The target is a response regulator from an unclassified Acidisoma species; the sequence shown may be one domain of it.

Target sequence: MLLVEDEAFISLLIQEAVTNLGCDIVGPTTTIAASIALLDVEQIDVALVDLALNGELCLPVADVLVDKGIPFAFVTGFGSEMLRGTRHADVPILSKPFSLPALAKLVRQLAADAAATVGEQPAS

Starting design, a minibinder: MSPELRRGVPAMFEQIDFVYANGLIPRRAHRELRRIARRRTFDALREVARLIPKDPAEYAAAQN

This is the structural model for those sequences.
Amino acid sequence: MLLVEDEAFISLLIQEAVTNLGCDIVGPTTTIAASIALLDVEQIDVALVDLALNGELCLPVADVLVDKGIPFAFVTGFGSEMLRGTRHADVPILSKPFSLPALAKLVRQLAADAAATVGEQPAS
Amino acid sequence: MSPELRRGVPAMFEQIDFVYANGLIPRRAHRELRRIARRRTFDALREVARLIPKDPAEYAAAQN
């Protein structure tokens, strides 16, 4: 799992939760550029992406994830209105602060979506 | 203070209070997590992140 999150506590909390689910963390990354670089060189099955990274919308990372067919969700402290009219309007969103069971459910759904895709691809 | 602590400490307190308000931890766990969080160190961030229950089975154990 790729984690794109620039806030230290939320990053640690998500890492603890997803490792507890048996996911391996790639990153965490704190910038759009670092995230795109990792997507070029690492095998990424699923992602969680902070919608507002350092005050910028993390849409360039989301575009690459869609183009690569990688299931993902946004994690955000703001509403989803800034996604309206974009290709990402229907991407699942987890609001900060969040329930850890809700995070676990979302991660399981993303992993299930990735498993369906991997059955068609010769990937590691 | 590092930028990570300036942003991380408020997020930590917000998360602790959220899980308590939603009935995900009991009063005793809420009090203990806030006590740890008041240290406002990287070690406190890591400890709170590890101690917050992650799934329903952990919440049941935290209610003791």
């Amino acid at each position: 799992m790729l984690l794109v999150e620039d806030e230290a506590f939320i990053s640690l909390l998500i890492q603890e939760a997803v490792t507890n689910l048996g996911c391996d963390i790639v990153g965490p990354t704190t910038t759009i550029a670092a995230s795109i670089a990792l997507l070029d060189v690492e095998q990424i099955d699923v992602a969680l992406v902070d919608l507002a990274l350092n005050g910028e919308l993390c849409l360039p990372v989301a575009d690459v994830l869609v183009d690569k067919g990688i299931p993902f969700a946004f994690v955000t402290g703001f509403g989803s209105e800034m996604l309206r009219g974009t290709r990402h309007a229907d991407v699942p969103i987890l609001s900060k602060p969040f329930s850890l069971p809700a995070l676990a459910k979302l991660v399981r759904q993303l992993a299930a979506d990735a498993a369906a895709t991997v059955g068609e691809q010769p990937a590691s | 203070m590092s930028p990570e602590l300036r942003r991380g400490v408020p997020a930590m307190f917000e998360q602790i209070d959220f899980v308590y308000a939603n009935g995900l931890i009991p009063r005793r766990a809420h009090r203990e997590l806030r006590r740890i969080a008041r240290r406002r160190t990287f070690d406190a961030l890591r400890e709170v992140a590890r101690l917050i229950p992650k799934d329903p089975a952990e919440y049941a154990a935290a209610q003791n």

No binding was measured for this note: the structures and the effects described are all output of a structure prediction model.

## Trial 1: Leu24Glu

The starting design is the first parent. Leu24 lies in the loop after helix 1 of the binder, where its nonpolar side chain packs on target Ser99. The edit replaces it with a negatively charged glutamate.

The binding call for Leu24Glu against the target is a large predicted loss, and the parent stays as it is. The model no longer settles on a placement for the binder, so there are no new contacts to read. The exchange of a nonpolar side chain for a charged one is the only chemical change, but the contacts do not show why it should cost so much.

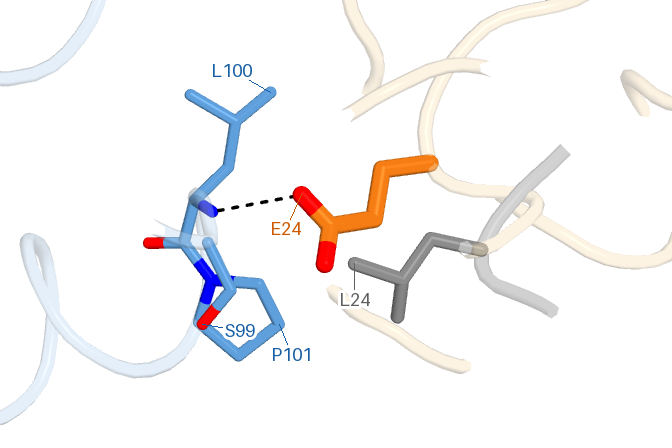
Close-up of Leu24Glu, with the old side chain gray, the new one orange and target residues Ser99, Leu100 and Pro101 blue. Each close-up shows one of several predicted models, with close polar atoms joined by dashes; only those that persist from model to model count as bonds in the text.

## Trial 2: Glu4Trp, Ala49Phe, Pro53Trp

Three edits enter the same parent. Glu4, near the start of helix 1, only grazes target Glu7 and Ala8. Ala49, on helix 3, packs on target Leu12 and Leu13. Pro53, further along helix 3, makes slight contact with target Leu100. All three become large aromatic residues.

Glu4Trp, Ala49Phe and Pro53Trp against the target: strongly unfavorable, by prediction. The parent is kept. The predicted pose is lost, and the trial cannot say which edit is responsible. One plausible reason is bulk: small Ala49 sits directly against two target leucines, and a phenylalanine there may not fit.

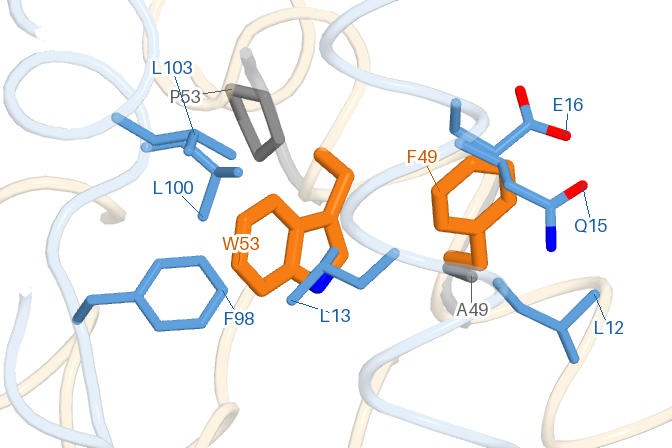
Close-up of Pro53Trp and Ala49Phe laid onto the earlier design's pose, near target residues Leu12, Leu13, Glu16 and Leu100.

## Trial 3: Ala57Lys

Ala57 is on helix 3 of the binder and has no steady contact with the target. The edit gives it a long, positively charged side chain.

It seems that Ala57Lys, when placed in the parent, is inconsequential for predicted binding, and it is not carried forward. Lys57 finds no steady target contact either, which fits a position that probably faces away from the interface.

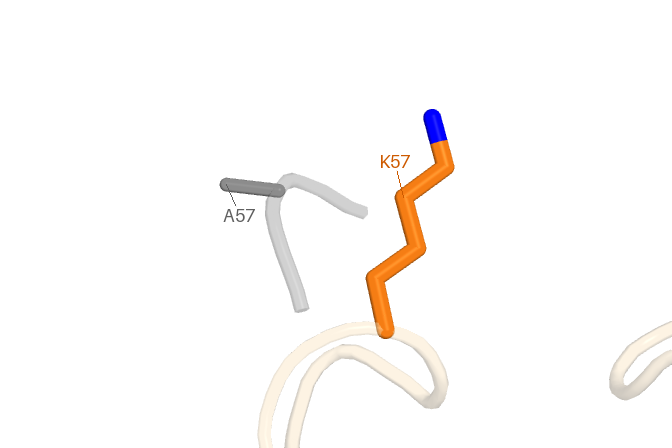
Close-up of Ala57Lys, with the old binder laid onto the new pose and no target residue near enough to be drawn.

## Trial 4: Phe18Gln, Leu45Phe, Tyr59Phe

Phe18, on helix 1, packs on target Pro97, Phe98 and Ser99. Leu45, on helix 3, packs on target Phe9, and Tyr59, near the end of the same helix, packs on target Pro101. The edits make position 18 polar, put an aromatic ring at 45, and remove the hydroxyl at 59.

The binding call for the three edits against the target is a large predicted loss, and the parent is unchanged. No dependable pose remains. Phe18Gln may contribute, since it sets a polar side chain where an aromatic one had packed on a largely nonpolar patch, but the edits were not separated.

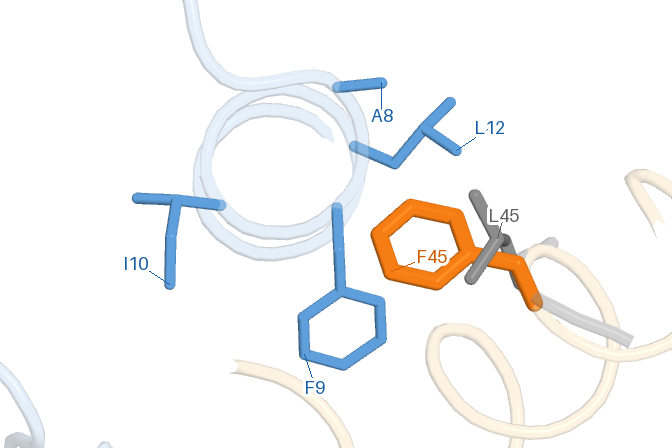
Close-up of Leu45Phe laid onto the earlier design's pose, near target residues Ala8, Phe9, Ile10 and Leu12.

## Trial 5: Leu24Glu, Arg27Glu, Pro53Val

Leu24Glu returns, now in company. In the parent, Leu24 packs on target Ser99, Arg27 on helix 2 has no steady target contact, and Pro53 on helix 3 only grazes target Leu100.

Leu24Glu, Arg27Glu and Pro53Val against the target: favorable, by prediction. All three are carried forward, and this design becomes the parent. Glu24 now hydrogen-bonds to target Ser99 and to the backbone of Leu100, and packs on Ser99 and Pro101. Val53 packs on target Glu16 and Ala17, and binder Val19 gains Leu100. Glu27 still touches nothing steadily. The polar partners around position 24 plausibly suit glutamate, yet the same edit failed alone, so the gain belongs to the set.

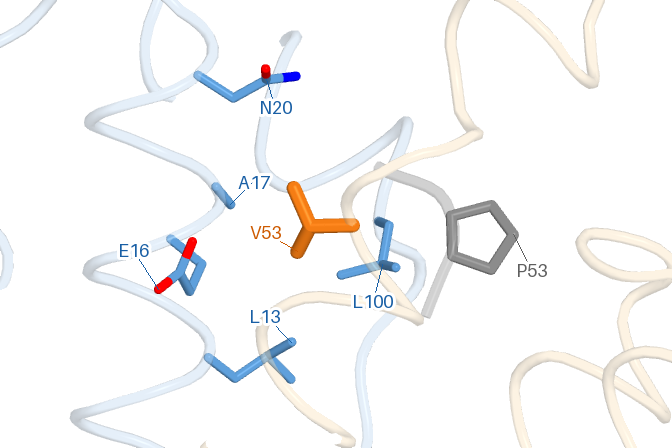
Close-up of Pro53Val beside target residues Leu13, Glu16, Ala17, Asn20 and Leu100.

## Trial 6: Ala11Arg, Arg38Lys, Thr41Ser

In the new parent, Ala11 on helix 1 packs on target Phe9. Arg38 on helix 2 and Thr41 in the following loop have no steady target contact.

It seems that these edits, when placed in the parent, are inconsequential for predicted binding, and they are dropped. Arg11 forms a salt bridge with target Glu7 and packs on Ile10 and Lys96, but it also brings its positive charge close to that of Lys96. The backbone hydrogen bond from binder Gly8 to Glu7 disappears. The new attraction may simply be offset by these costs.

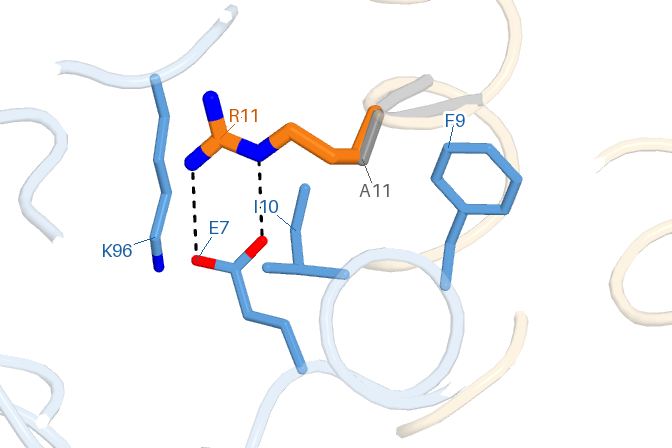
Close-up of Ala11Arg beside target residues Glu7, Phe9, Ile10 and Lys96.

## Trial 7: Met12Phe

Met12 is on helix 1 and packs on target Phe9. The edit exchanges its flexible side chain for a rigid aromatic ring, with nothing else altered.

The binding call for Met12Phe against the target is a large predicted loss, so methionine stays. Phe12 still packs on target Phe9, but its neighbors suffer: Arg7 loses its salt bridge with Asp6, Gly8 its backbone hydrogen bond to Glu7, and Ala11 its packing on Phe9. The stiffer, bulkier ring may push this part of helix 1 out of place.

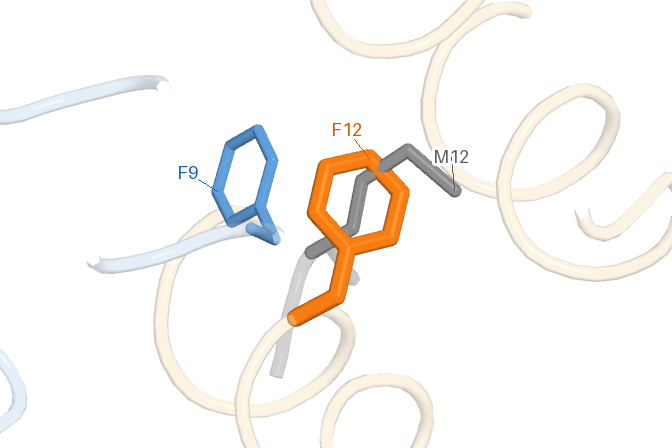
Close-up of Met12Phe beside target residue Phe9.

## Trial 8: Glu24Tyr, Ile52Phe, Val53Glu

Glu24 hydrogen-bonds to target Ser99 and to the backbone of Leu100, and packs on Ser99 and Pro101. On helix 3, Ile52 packs on target Leu100 and Val53 on Glu16 and Ala17.

Glu24Tyr, Ile52Phe and Val53Glu against the target: strongly unfavorable, by prediction. The parent is retained. The binder has no trustworthy placement, and the edits cannot be told apart. Val53Glu is a reasonable suspect, because it puts a negative charge where valine had packed on the target's own negatively charged Glu16.

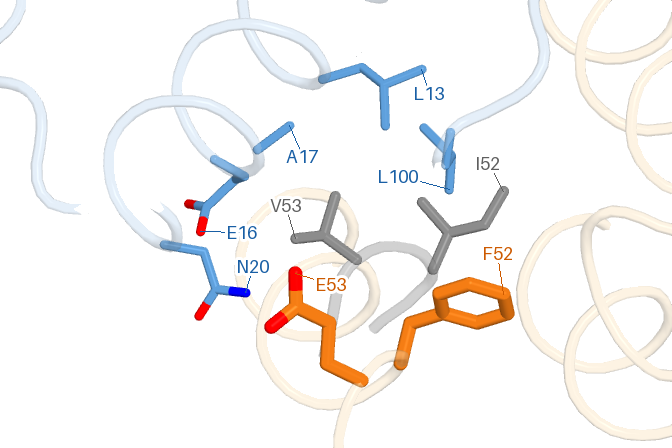
Close-up of Val53Glu and Ile52Phe laid onto the earlier design's pose, near target residues Leu13, Glu16, Ala17, Asn20 and Leu100.

## Trial 9: Pro10Ala, Gln15Met, Ala57Lys

Gln15, on helix 1, packs on target Phe9, Leu13 and Pro97, and its side chain hydrogen-bonds to the backbone of Phe98. Pro10 on the same helix and Ala57 on helix 3 have no steady target contact.

It seems that these three edits, when placed in the parent, are favorable to predicted binding. All are carried forward in a new parent. Met15 gives up the hydrogen bond but packs on Phe9, Ile10, Leu13, Pro97 and Phe98. Val53 gains Leu13, while Arg7 loses its salt bridge with Asp6 and Phe18 its packing on Ser99. Positions 10 and 57 still touch nothing steadily. A flexible, nonpolar side chain probably suits this greasy pocket, though Gln15Met was not tested alone.

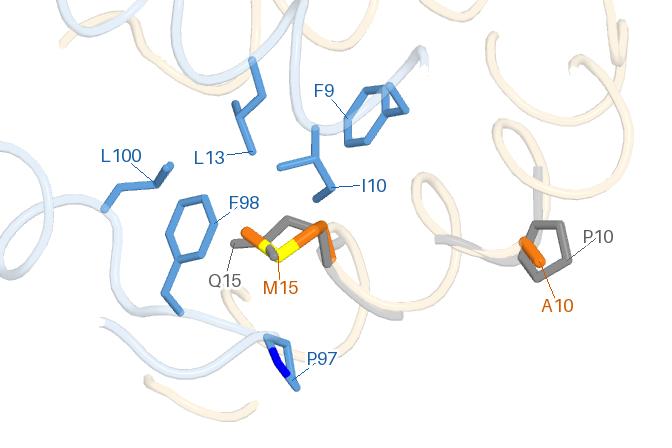
Close-up of Gln15Met and Pro10Ala beside target residues Phe9, Ile10, Leu13, Pro97, Phe98 and Leu100.

## Trial 10: Ile36Val, Thr41Ser, Gln63Leu

Ile36 is on helix 2, Thr41 in the loop after it, and Gln63 in the tail of the binder. None has a steady target contact.

The binding call for the three edits against the target is no predicted change, and the parent remains. The replacements do not reach the target either, which is the likely reason so little happens.

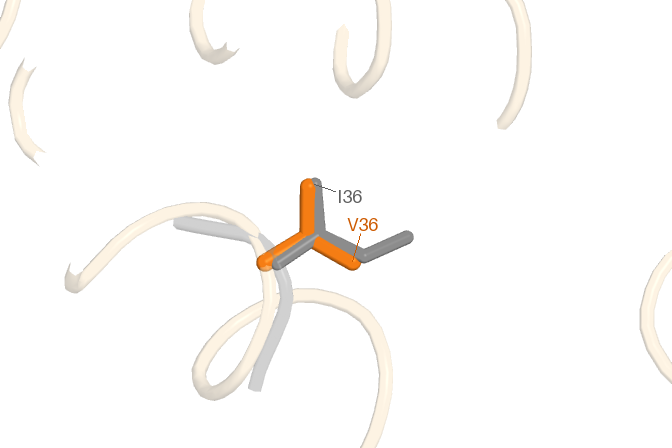
Close-up of Ile36Val, with no target residue near enough to be drawn.

## Trial 11: Met12Leu, Phe18Leu, Arg50Pro

Met12 packs on target Phe9, Phe18 on Pro97 and Phe98, and Arg50, on helix 3, on Glu16. The first two edits keep a nonpolar side chain; the third introduces proline within a helix.

Met12Leu, Phe18Leu and Arg50Pro against the target: strongly unfavorable, by prediction. The parent is unchanged, and the pose is no longer dependable. Proline commonly disrupts helices, so Arg50Pro may disturb the face of helix 3 that meets the target, but the other two edits are not cleared.

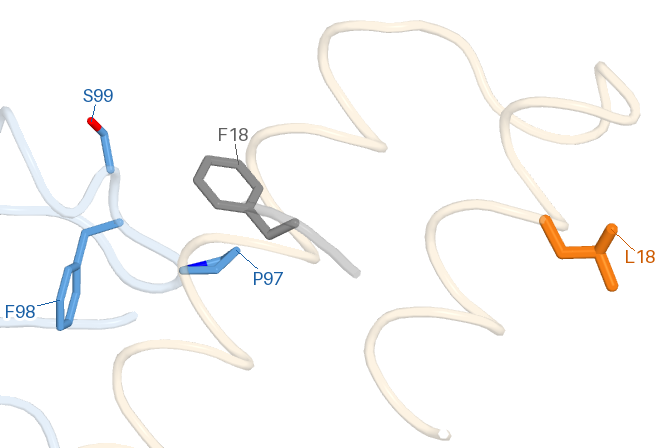
Close-up of Phe18Leu laid onto the earlier design's pose, near target residues Pro97, Phe98 and Ser99.

## Trial 12: Val19Ala, Arg46Ile

Val19, late in helix 1, packs on target Leu100. Arg46, on helix 3, packs on target Leu12.

It seems that Val19Ala and Arg46Ile, when placed in the parent, are unfavorable to predicted binding, and neither is kept. Ala19 no longer reaches the target, while Ile46 still packs on Leu12. Phe18 regains Ser99 and Arg50 forms a salt bridge with Glu16, but Ala49 and Val53 both lose Leu13. The shorter side chain at 19 leaves less nonpolar contact, which may be part of the cost.

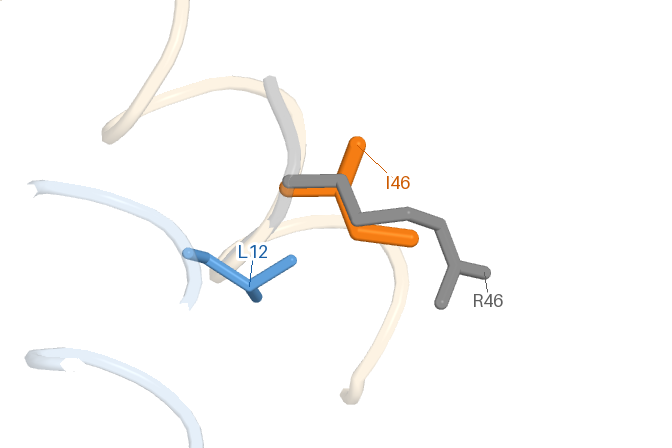
Close-up of Arg46Ile beside target residue Leu12.

## Trial 13: Glu14Arg, Met15Phe

Glu14 packs on target Pro97 from helix 1. Its neighbor Met15 packs on Phe9, Ile10, Leu13, Pro97 and Phe98.

The binding call for Glu14Arg and Met15Phe against the target is a predicted loss, and the parent is kept. Arg14 has no steady contact. Phe15 holds Phe9, Leu13 and Phe98 and adds Leu100, but lets go of Ile10 and Pro97. Ile52 gains Leu13; Val19 loses Leu100, and Glu24 loses both of its hydrogen bonds. A rigid ring may adapt to this pocket less well than methionine, though the two edits are not separated.

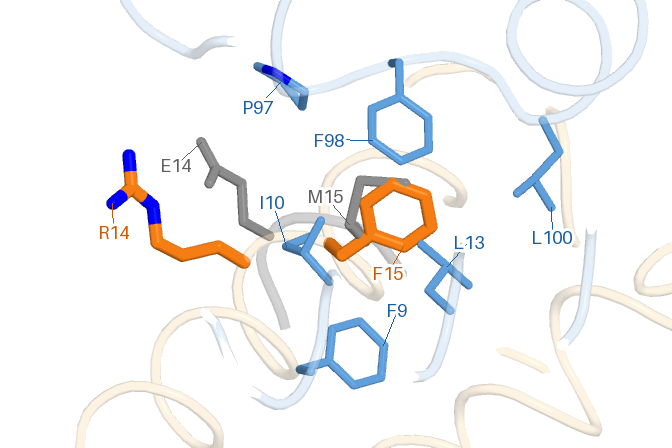
Close-up of Met15Phe and Glu14Arg beside target residues Phe9, Ile10, Leu13, Pro97, Phe98 and Leu100.

## Trial 14: Ala11Gly, Met15Ile, Glu24Leu

Ala11 packs on target Phe9, and Met15 on Phe9, Ile10, Leu13, Pro97 and Phe98. Glu24 hydrogen-bonds to Ser99 and to the backbone of Leu100, and packs on Ser99 and Pro101.

Ala11Gly, Met15Ile and Glu24Leu against the target: strongly unfavorable, by prediction. The parent stays. Gly11 only brushes Phe9, Ile15 loses Phe98, and Leu24 keeps just a trace of contact with Ser99. Glu14, Val19 and Val53 also lose packing, despite a new salt bridge between Arg50 and Glu16 and added packing from Ala49 and Ile52. Leucine cannot replace the hydrogen bonds of Glu24, which may explain part of the loss.

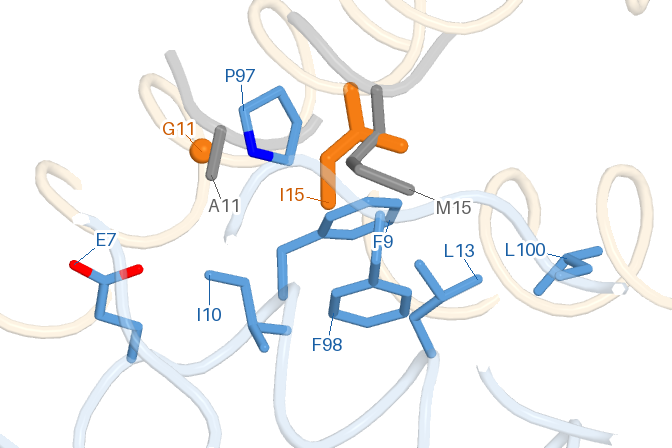
Close-up of Met15Ile and Ala11Gly beside target residues Glu7, Phe9, Ile10, Leu13, Pro97 and Phe98.

## Trial 15: Met12Arg, Leu45Ile, Arg50Asp

Met12 and Leu45 both pack on target Phe9, from helix 1 and helix 3 respectively. Arg50 packs on target Glu16.

It seems that these edits, when placed in the parent, are highly unfavorable to predicted binding, and none is adopted. The model gives no reliable pose. Two changes of charge look costly: Met12Arg puts a charge against aromatic Phe9, and Arg50Asp sets a negative side chain near negative Glu16. Their shares cannot be divided.

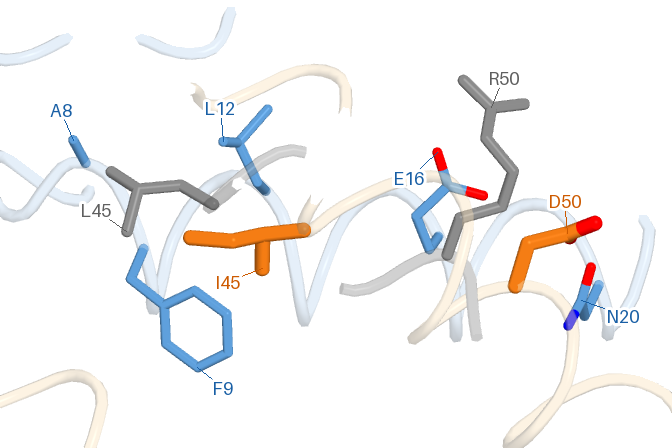
Close-up of Leu45Ile and Arg50Asp laid onto the earlier design's pose, near target residues Ala8, Phe9, Leu12, Glu16 and Asn20.

## Trial 16: Phe18Trp, Ala49Thr, Ile52Val

Phe18 packs on target Pro97 and Phe98, Ala49 on Leu12 and Leu13, and Ile52 on Leu100. The edits enlarge the first two side chains and shorten the third.

The binding call for the three edits against the target is a large predicted loss, and the parent survives. Again no firm placement emerges. These are modest changes at closely packed positions, so a poorer fit in size is a fair guess, but no contacts remain to test it.

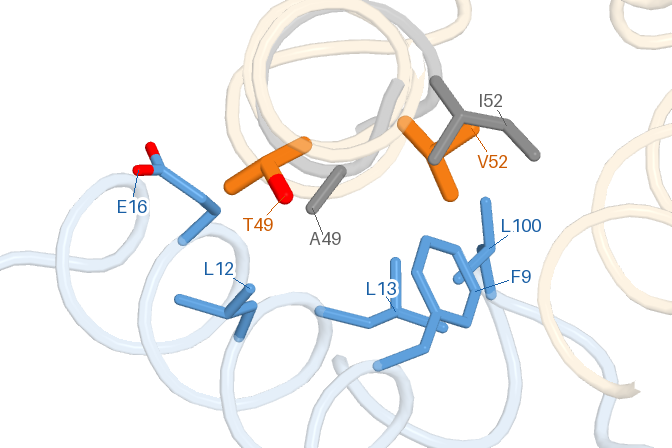
Close-up of Ala49Thr and Ile52Val laid onto the earlier design's pose, near target residues Phe9, Leu12, Leu13, Glu16 and Leu100.

## Trial 17: Ala29Ser

Ala29 is on helix 2 and has no steady target contact. The edit adds a small hydroxyl group.

Ala29Ser against the target: no predicted effect, and the parent is not replaced. Ser29 also stays clear of the target. Val53 loses its packing on Leu13, a shift that evidently matters little here.

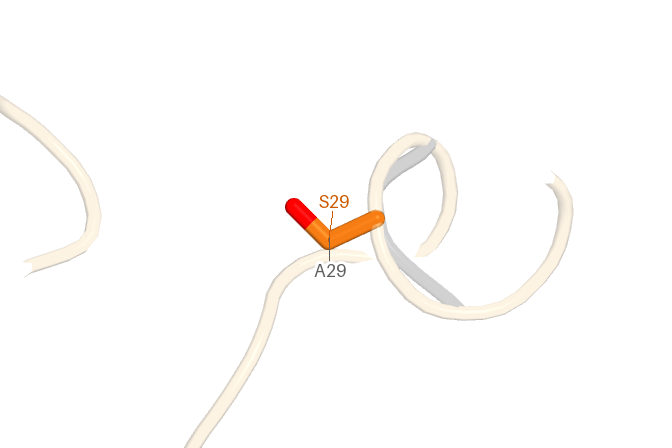
Close-up of Ala29Ser, with no target residue near enough to be drawn.

## Trial 18: Glu14Gln, Asp55Phe

Glu14 packs on target Pro97 from helix 1. Asp55, on helix 3, has no steady target contact.

It seems that Glu14Gln and Asp55Phe, when placed in the parent, are favorable to predicted binding. Both are carried forward, giving a new parent. Gln14 still packs on Pro97, and Phe55 makes no steady contact. Nearby, Pro56 now packs on Leu100 and Pro101, and Glu58 on Pro101, while Val53 loses Leu13. Glutamine is close to glutamate in size but uncharged, which may suit nonpolar Pro97; the share of each edit is unknown.

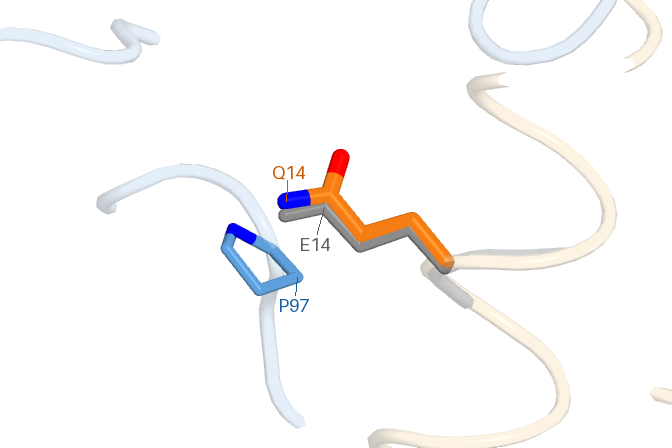
Close-up of Glu14Gln beside target residue Pro97.

## Trial 19: Pro56Ala

Pro56, on helix 3, packs on target Leu100 and Pro101 in the current parent. The edit trims it to alanine, with no other change.

The binding call for Pro56Ala against the target is a predicted gain, and the edit is carried forward. Ala56 only skims Leu100. Ile52 exchanges Leu100 for Leu13, and Glu58 loses Pro101 and Ala104. The contacts therefore do not explain the gain; alanine's better fit within a helix is one possible reason.

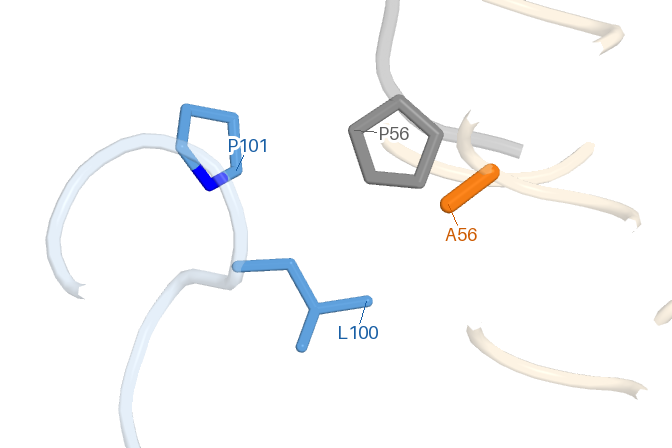
Close-up of Pro56Ala beside target residues Leu100 and Pro101.

## The best design

The design from trial 19 is the overall best, with a large predicted improvement over the start and a confidently modelled interface. It carries Pro10Ala, Glu14Gln, Gln15Met, Leu24Glu, Arg27Glu, Pro53Val, Asp55Phe, Pro56Ala and Ala57Lys.

Final sequence: MSPELRRGVAAMFQMIDFVYANGEIPERAHRELRRIARRRTFDALREVARLIVKFAKEYAAAQN

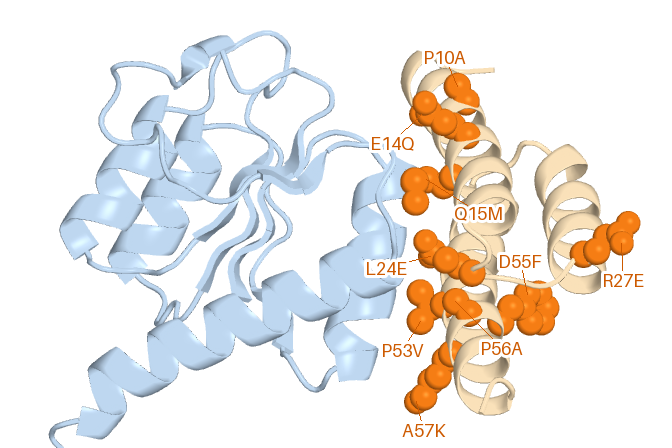
The whole final complex, with the target pale blue, the binder pale orange and the side chains that differ from the start shown as orange spheres.

## What this target wants from a binder

The predictions favor two binder helices gripping a mostly nonpolar surface. On helix 1, Met12, Met15 and Phe18 cover target Phe9, Leu13, Pro97 and Phe98. Position 12 favors methionine: phenylalanine alone is costly, and leucine and arginine appear only in failed sets. Position 15 also appears to favor methionine, as the sets with phenylalanine or isoleucine lose ground. Phenylalanine is the safest choice at 18, and valine at 19 reaches Leu100. Small Ala11 suits its place against Phe9, although arginine is tolerated in one set.

On helix 3, Leu45, Ala49 and Ile52 meet Phe9, Leu12 and Leu13, and every set that altered them fared badly. Nonpolar Val53 and positive Arg50 suit the surroundings of Glu16; negative side chains at either position appear only in failed sets.

The edge near Ser99 and Leu100 offers hydrogen bonds, which Glu24 takes up in the best design. That lesson is conditional, since Leu24Glu fails alone in the starting design. At position 14, an uncharged glutamine is favored alongside Asp55Phe.

What to avoid, by these predictions, is extra bulk at the tightly packed positions, proline in the middle of helix 3, and negative charge beside Glu16. Positions 29, 36, 41 and 63 do not touch the target, and the edits tried there change little.